The target was a short-chain dehydrogenase from Pseudomonas.

Target sequence: MGDVIALEGCQVVQPCEPQMDELTHVLLLEVLTSLVQMRDQETDALRHANLASVTSSLGSIISRHEPQEGA

Starting nanobody, numbered sequentially along the chain: EVQLVESGGGLVQPGGSLRLSCAASGYISDDYAFGWYRQAPGKGREFVAAIYGSGSTLYADSVKGRFTISRDNSKNTVYLQMNSLRAEDTAVYYCAAFDWSDDFTIYWGQGTQVTVSS

Structure prediction before any mutation:
């Protein structure tokens, strides 16, 4: 059994859900920002739709994994 | 719609400090995140710092320990305190607001120039 007390902000009997580390979060935000700019500048309907789909998927991942406060 | 106006840029010596401000117009809910990006001449736009509605913050490694992002919801303003400035921090600094709705809109300011030079 895992040690429930060993993980800050995580109180479960089973292994905690992974949290996104800060460097990975920064890199994904940079990718998201670039994708949004490309999407918003794209005039071809098919390419715009593809960019919108990728952007939405990445944005959803990032929004579910807000960084934890580091003390 | 959110509009962002940056201010506080300028010329400063290495080791100096500046405080950037970004005033947002319109309603800012707790769901919005704010960020600062920068773009040096001839380079792409680079992430600097972000602050979420919860108060959680995120920093690029290159500025960690030197820059502090904060927000004042009563004034709809986000700040970037920049200390121990270096020549490589020279860039146009842009404020961004992230709308986490289904379309993931990002609102940008027009930028404020920061120049670190002796």
């Amino acid at each position: 059994m895992g040690d429930v007390i060993a993980l800050e902000g995580c109180q479960v009997v089973q292994p905690c859900e992974p949290q996104m580390d800060e460097l990975t979060h920064v890199l994904l935000l940079e990718v998201l920002t670039s994708l949004v700019q490309m999407r918003d500048q794209e005039t071809d309907a098919l390419r715009h739709a593809n960019l919108a789909s990728v952007t939405s998927s990445l944005g959803s991942i990032i929004s579910r994994h807000e960084p934890q406060e580091g003390a | 719609e959110v509009q962002l106006v940056e201010s506080g840029g300028g010329l400063v010596q290495p080791g100096g400090s500046l405080r950037l401000s970004c005033a947002a117009s319109g309603y800012i809910s707790d769901d919005y995140a704010f960020g600062w990006y920068r773009q040096a001449p001839g380079k792409g736009r680079e992430f600097v710092a972000a602050i979420y509605g919860s108060g959680s913050t995120l920093y690029a490694d290159s500025v960690k320990g030197r820059f502090t992002i904060s927000r004042d919801n009563s004034k709809n303003t986000v700040y970037l305190q920049m200390n121990s400035l270096r020549a490589e921090d020279t860039a146009v600094y842009y404020c961004a607001a992230f709308d986490w709705s289904d379309d993931f809109t990002i609102y940008w300011g027009q930028g404020t120039q920061v120049t670190v030079s002796s």

All structures and binding outcomes described here were predicted, and no affinity measurement supports them.

## Mutant 1: Y52E and I106F

Y52E in CDR2 and I106F in CDR3 were together computed to be unfavorable. Neither the starting nanobody nor the mutant could be placed reliably on the target, so contacts offered no explanation.

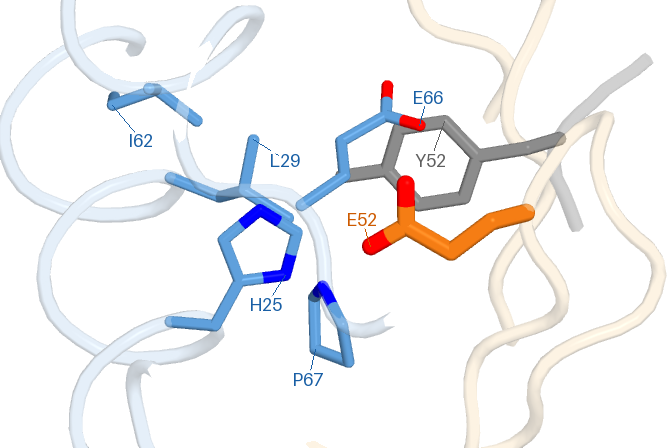
Y52E is shown with target H25, L29, I62, E66 and P67, with the old side chain gray, the new one orange and target residues blue. The close-ups each come from a single predicted structure, whose polar contacts are dashed; the text follows the consensus of the predictions, so the two can differ.

## Mutant 2: F98P and D103E

The CDR3 swaps F98P and D103E gave an unfavorable prediction. The binding position remained uncertain, and the starting design stayed as the current lead.

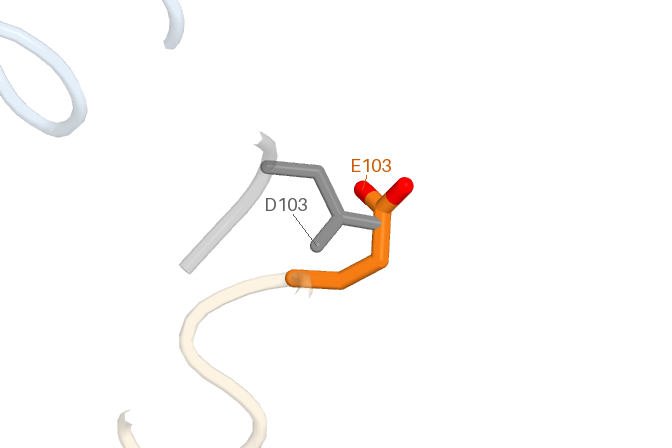
D103E is shown, with no target residue near enough to be drawn.

## Mutant 3: T57R and F104V

Combining T57R in CDR2 with F104V in CDR3 was computed to be favorable, and this mutant became the current lead. A credible pose emerged, with V104 resting against target L32 and V36 and its backbone hydrogen-bonded to target R39. R57 only grazed target E22, P67 and E69. The compact valine plausibly suited this nonpolar helix surface, although neither swap was tested alone.

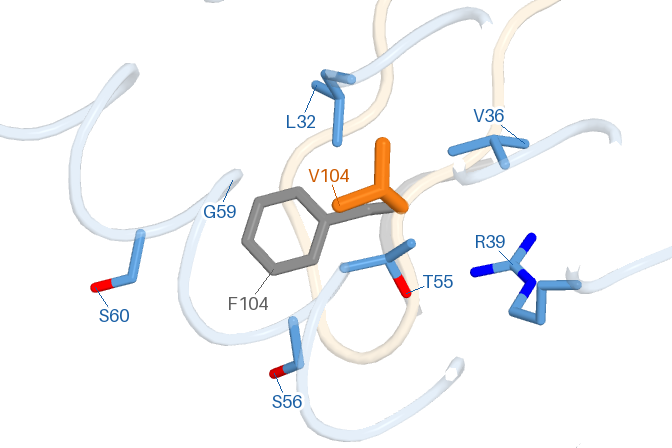
F104V is shown among target L32, V36, R39, T55 and G59.

## Mutant 4: L58I and F98I

For L58I in CDR2 with F98I in CDR3, the computed effect was favorable, and both were kept. I58 covered the same target residues as leucine had (E22, H25, V26 and P67), while I98 made weaker contact with target L29 than phenylalanine had. Elsewhere, binder Y37 settled against target T33, and the backbone of binder Y59 bonded to target E22. The gain may therefore have come from a better seating of the whole nanobody.

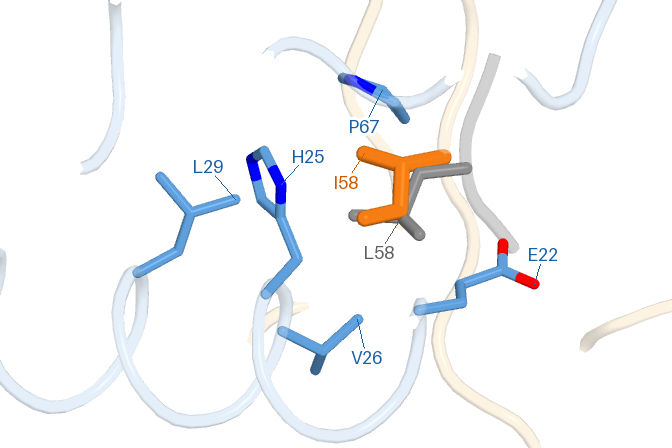
L58I is shown beside target E22, H25, V26 and P67.

## Mutant 5: V104I and I106L

V104I and I106L, both in CDR3, were computed to be unfavorable and were discarded. I104 retained the valine's contacts and also reached target G59, while L106 lay against target T33 and V36 as isoleucine had. The contacts did not account for the decline.

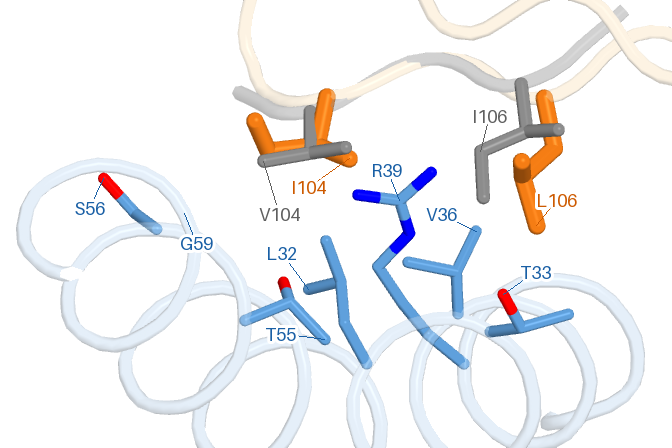
V104I and I106L are shown with target L32, T33, V36, R39 and G59.

## Mutant 6: G55L and I106T

Pairing G55L in CDR2 with I106T in CDR3 was computed to be strongly unfavorable. The mutant no longer had a dependable pose. In the current lead, binder G55 made no lasting target contact, whereas I106 covered target T33 and V36. Threonine may have weakened that nonpolar contact, or replacing the flexible glycine may have strained CDR2.

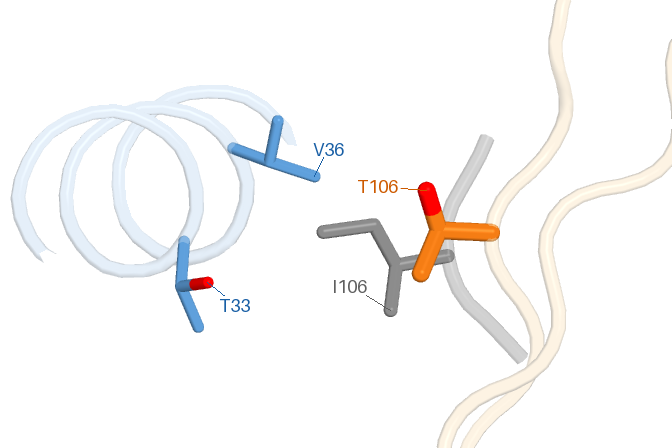
I106T is shown by target T33 and V36, overlaid on the earlier design's pose.

## Mutant 7: R57V and V104S

The calculation was unfavorable for R57V in CDR2 with V104S in CDR3. V57 exchanged light contacts with target P67 and E69 for packing against target A71. S104 hydrogen-bonded to the backbone of target T55 but left target L32 and V36, and the backbone bond to target R39 passed to binder D103. The new polar contact probably could not compensate for the lost hydrophobic ones.

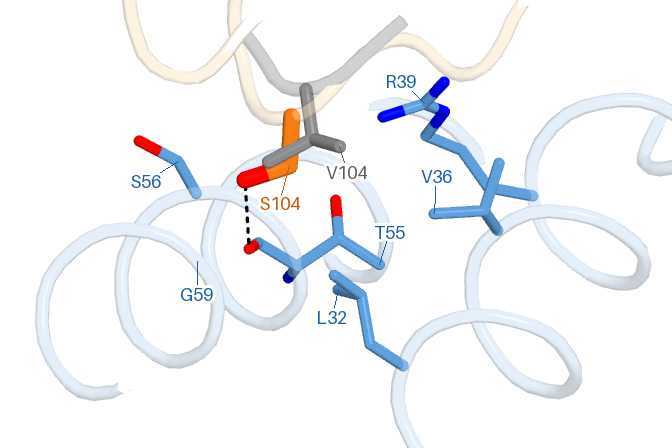
V104S is shown with target L32, V36, R39 and T55.

## Mutant 8: Y52K and R57V

Y52K and R57V, both in CDR2, were computed to be roughly neutral, so the current lead stood. Y52 had hydrogen-bonded to target H25 and lain against target E66 and P67. Lysine kept the H25 bond and replaced the packing with bonds to the backbone of target I62 and H65. V57, like arginine, only brushed the target. Other gains, including a bond from binder S56 to target E66, may have been offset as binder I58 drew away from target E22 and V26.

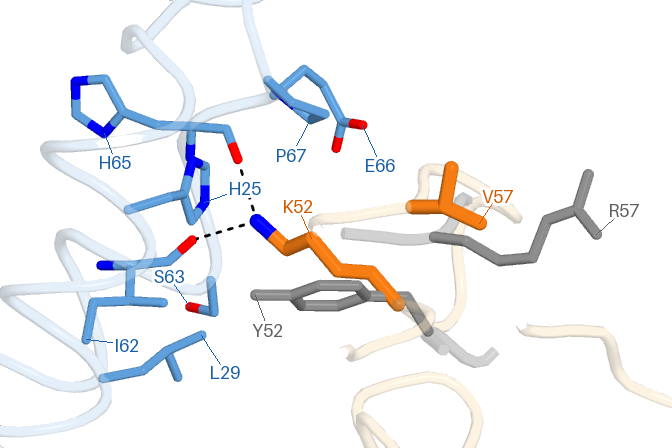
Y52K and R57V are shown with target H25, I62, H65, E66 and P67.

## Mutant 9: S56V and D103N

S56V in CDR2 with D103N in CDR3 left predicted binding essentially unchanged, and neither was retained. Valine replaced the serine's hydrogen bond to the backbone of target P67 with packing against that residue. Where aspartate had made only glancing contacts, N103 bonded to target R39, T55 and the backbone of A52. These added bonds brought no net benefit, perhaps because polar groups must shed water to form them.

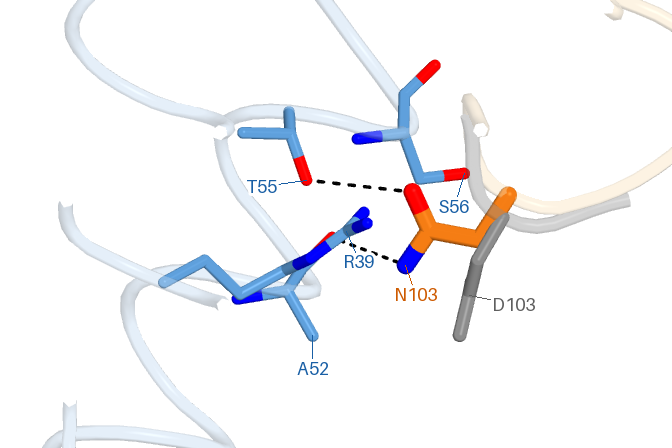
D103N is shown with target R39, A52, T55 and S56.

## Mutant 10: S56L and T105S

S56L in CDR2 and T105S in CDR3 were jointly computed to be unfavorable and were dropped. L56 leaned on target E66 and P67 but lacked the serine's hydrogen bond, and binder Y52 lost contact with P67. S105 gave up the threonine's marginal contact with target R39. Leucine may have crowded this polar loop, although its effect was not isolated.

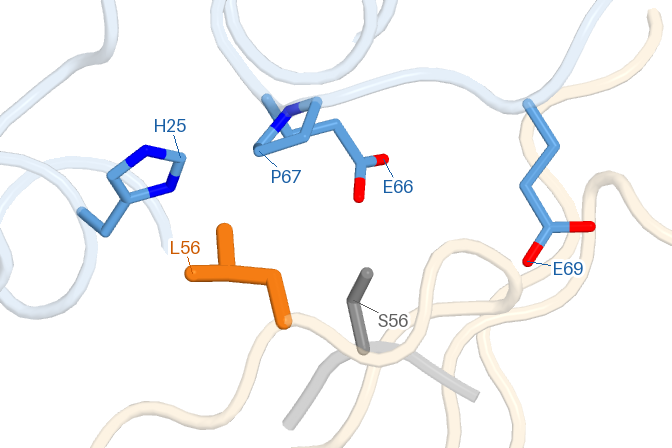
S56L is shown near target H25, E66, P67 and E69.

## Mutant 11: W100F

The single CDR3 swap W100F was computed to be favorable and entered the current lead. Tryptophan had spanned target L29, L32, G59, I62 and S63, whereas phenylalanine initially engaged only G59, I62 and S63. Binder D31 gained a hydrogen bond to target S63, though it also approached the like-charged target E66, and binder Y52 came to rest against target H25. The smaller ring may have let neighboring loops sit closer.

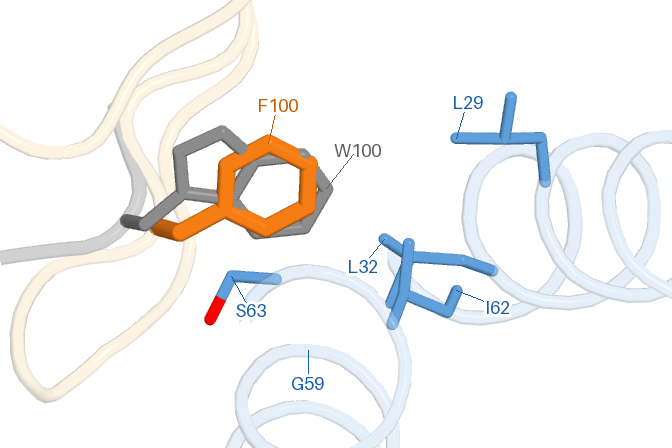
W100F is shown among target L29, L32, G59, I62 and S63.

## Mutant 12: I98W and V104I

An unfavorable prediction followed the CDR3 swaps I98W and V104I, which were not kept. W98 made fuller contact with target L29 and bonded to target T33, I104 again reached target G59, and binder R57 formed a salt bridge with target E69. However, binder Y52 and S56 lost their packing against target P67, and binder D102 lost a backbone bond to target S56. The added bulk may have shifted the nanobody out of position.

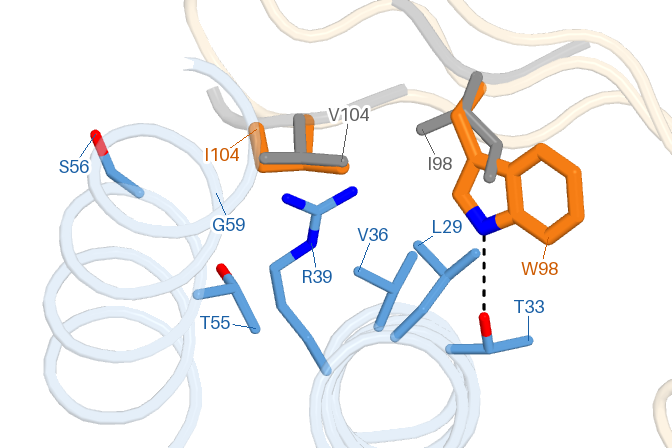
I98W and V104I are shown with target L29, T33, V36, R39 and G59.

## Mutant 13: Y52F and I106L

Y52F in CDR2 with I106L in CDR3 was computed to be unfavorable, leaving the current lead in place. Without the hydroxyl, F52 lost the hydrogen bond to target H25, and its ring touched target H25, I62 and E66 but no longer P67. L106 preserved the contacts with target T33 and V36, so the clearer disturbance lay in CDR2.

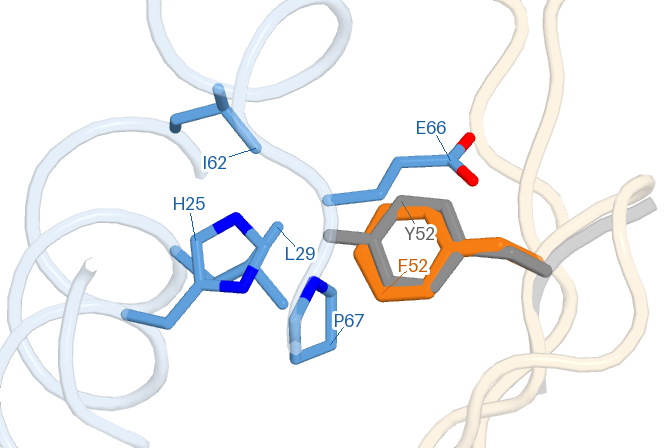
Y52F is shown with target H25, I62, E66 and P67.

## Mutant 14: Y52F

Made alone, Y52F was also computed to be unfavorable and was set aside. The ring kept all of the tyrosine's packing and added target I62, yet it could not bond to target H25. This suggested that the site valued a polar tip above additional nonpolar contact. It also meant that the preceding decline could not be pinned on I106L.

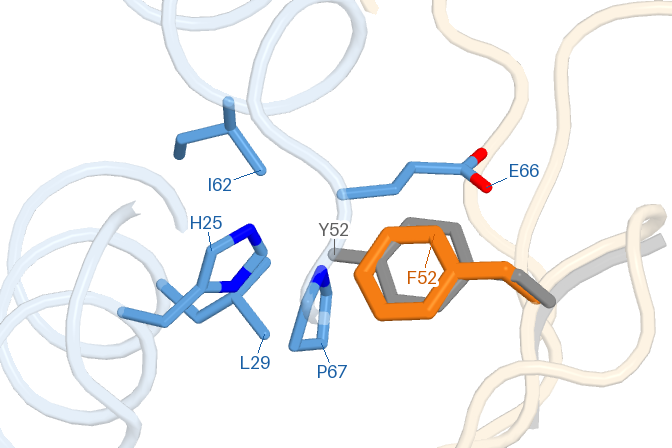
Y52F is shown beside target H25, L29, I62, E66 and P67.

## Mutant 15: Y52R and G53S

The adjacent CDR2 swaps Y52R and G53S were computed to be favorable and were carried forward. R52 kept the bond to target H25, bonded to the backbone of target I62 and S63, and formed a salt bridge with target E66. Binder S56 switched its hydrogen bond from target P67 to E66, and binder D31 no longer sat near that like charge.

Arginine's broad, positive head plausibly suited this cluster of acceptors better than lysine, which had formed no salt bridge. S53, like glycine, made no persistent target contact, but it may have helped by shaping the loop.

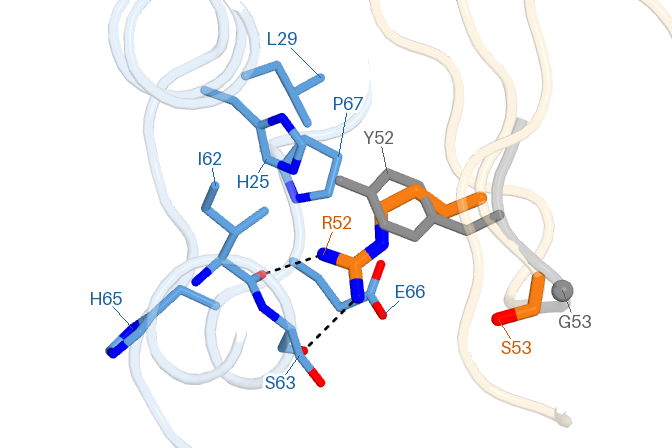
Y52R and G53S are shown with target H25, I62, S63 and E66.

## Mutant 16: Y59R and D103S

With Y59R in CDR2 and D103S in CDR3, the computed effect was about neutral, and the current lead was retained. Binder position 59 bonded to target E22 through its backbone, which arginine could do as well as tyrosine. S103, like aspartate, only skimmed target R39. Both side chains appeared peripheral.

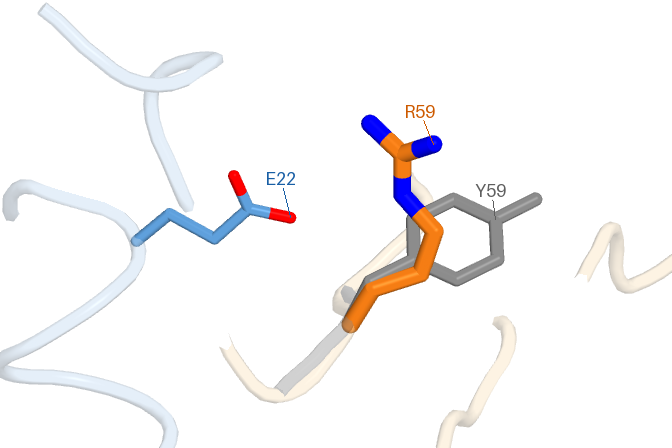
Y59R is shown next to target E22.

## Mutant 17: Y59W and I106P

Y59W in CDR2 together with I106P in CDR3 was computed to be highly unfavorable and was rejected. W59 maintained the backbone bond to target E22, but P106 lost target T33 and touched only V36. Binder Y37 also lost its hydrogen bond to T33, and binder R52 its packing against target S63. The short, rigid proline was the likelier cause, though the bulky tryptophan could not be excluded.

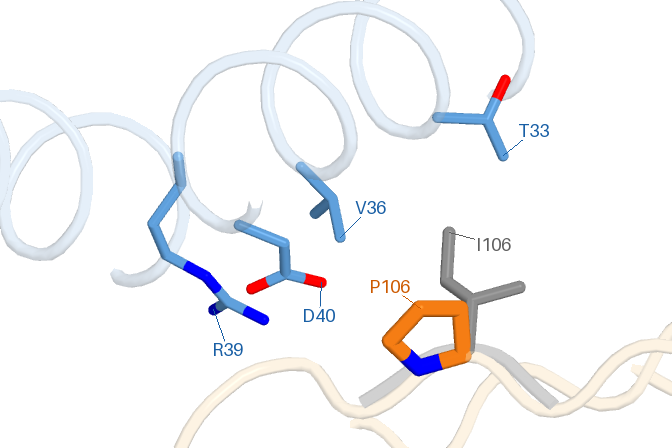
I106P is shown with target T33, V36, R39 and D40.

## Mutant 18: F100W

Restoring tryptophan in CDR3 through F100W was computed to be unfavorable, so phenylalanine remained. In the current lead, F100 by then reached target L29 and L32 as well as G59, I62 and S63. Tryptophan missed L32, and although binder R52 gained a bond to the backbone of target H65, the Y37 bond to target T33 and the R52 packing against target S63 disappeared. The larger ring again seemed to unsettle contacts elsewhere.

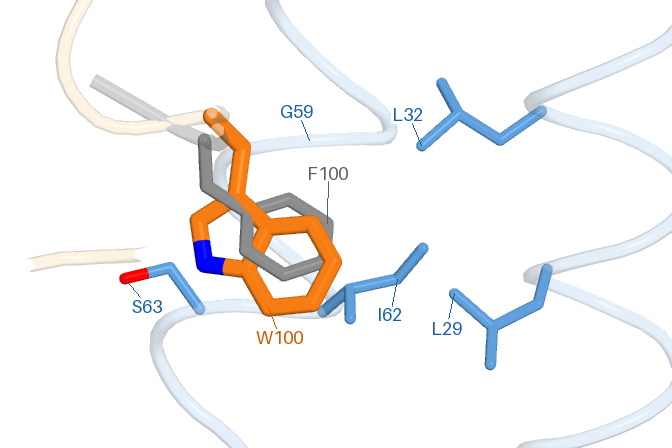
F100W is shown among target L29, L32, G59, I62 and S63.

## The final design and the target's preferences

Mutant 15 was the best design overall, computed to be far more favorable than the start and to have a confidently modelled interface. It carried Y52R, G53S, T57R, L58I, F98I, W100F and F104V.

Final sequence: EVQLVESGGGLVQPGGSLRLSCAASGYISDDYAFGWYRQAPGKGREFVAAIRSSGSRIYADSVKGRFTISRDNSKNTVYLQMNSLRAEDTAVYYCAAIDFSDDVTIYWGQGTQVTVSS

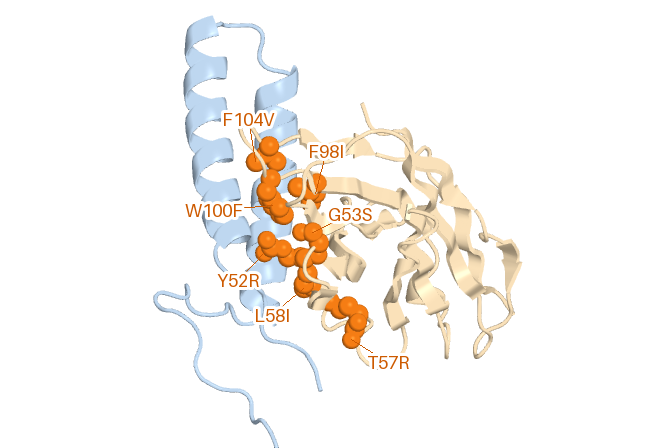
The final complex is shown with the target pale blue, the binder pale orange and side chains differing from the start as orange spheres.

The predictions favored moderately sized hydrophobic side chains against the target's helices. Binder F100 covered target L29, L32 and G59, V104 met L32 and V36, I106 met T33 and V36, and I58 met H25 and P67. The framework extended this surface, with F47 against target V26, L29 and E30, and Y37 and W108 against target T33.

Around target H25, S63, E66 and E69, the predictions favored hydrogen-bond donors and positive charge, supplied by binder R52, S54 and S56, with D31 also bonding to S63. Target E22 was held by binder K64 and the backbone of Y59, while the side chains at binder positions 59 and 103 seemed to tolerate some change.

The clearest choices to avoid were tryptophan at binder position 100 and phenylalanine at 52, each computed to be unfavorable alone. Paired swaps also cautioned against isoleucine or serine at 104 and especially threonine or proline at 106. Throughout, additional contacts did not reliably improve predicted binding, and fit appeared to matter more than bulk.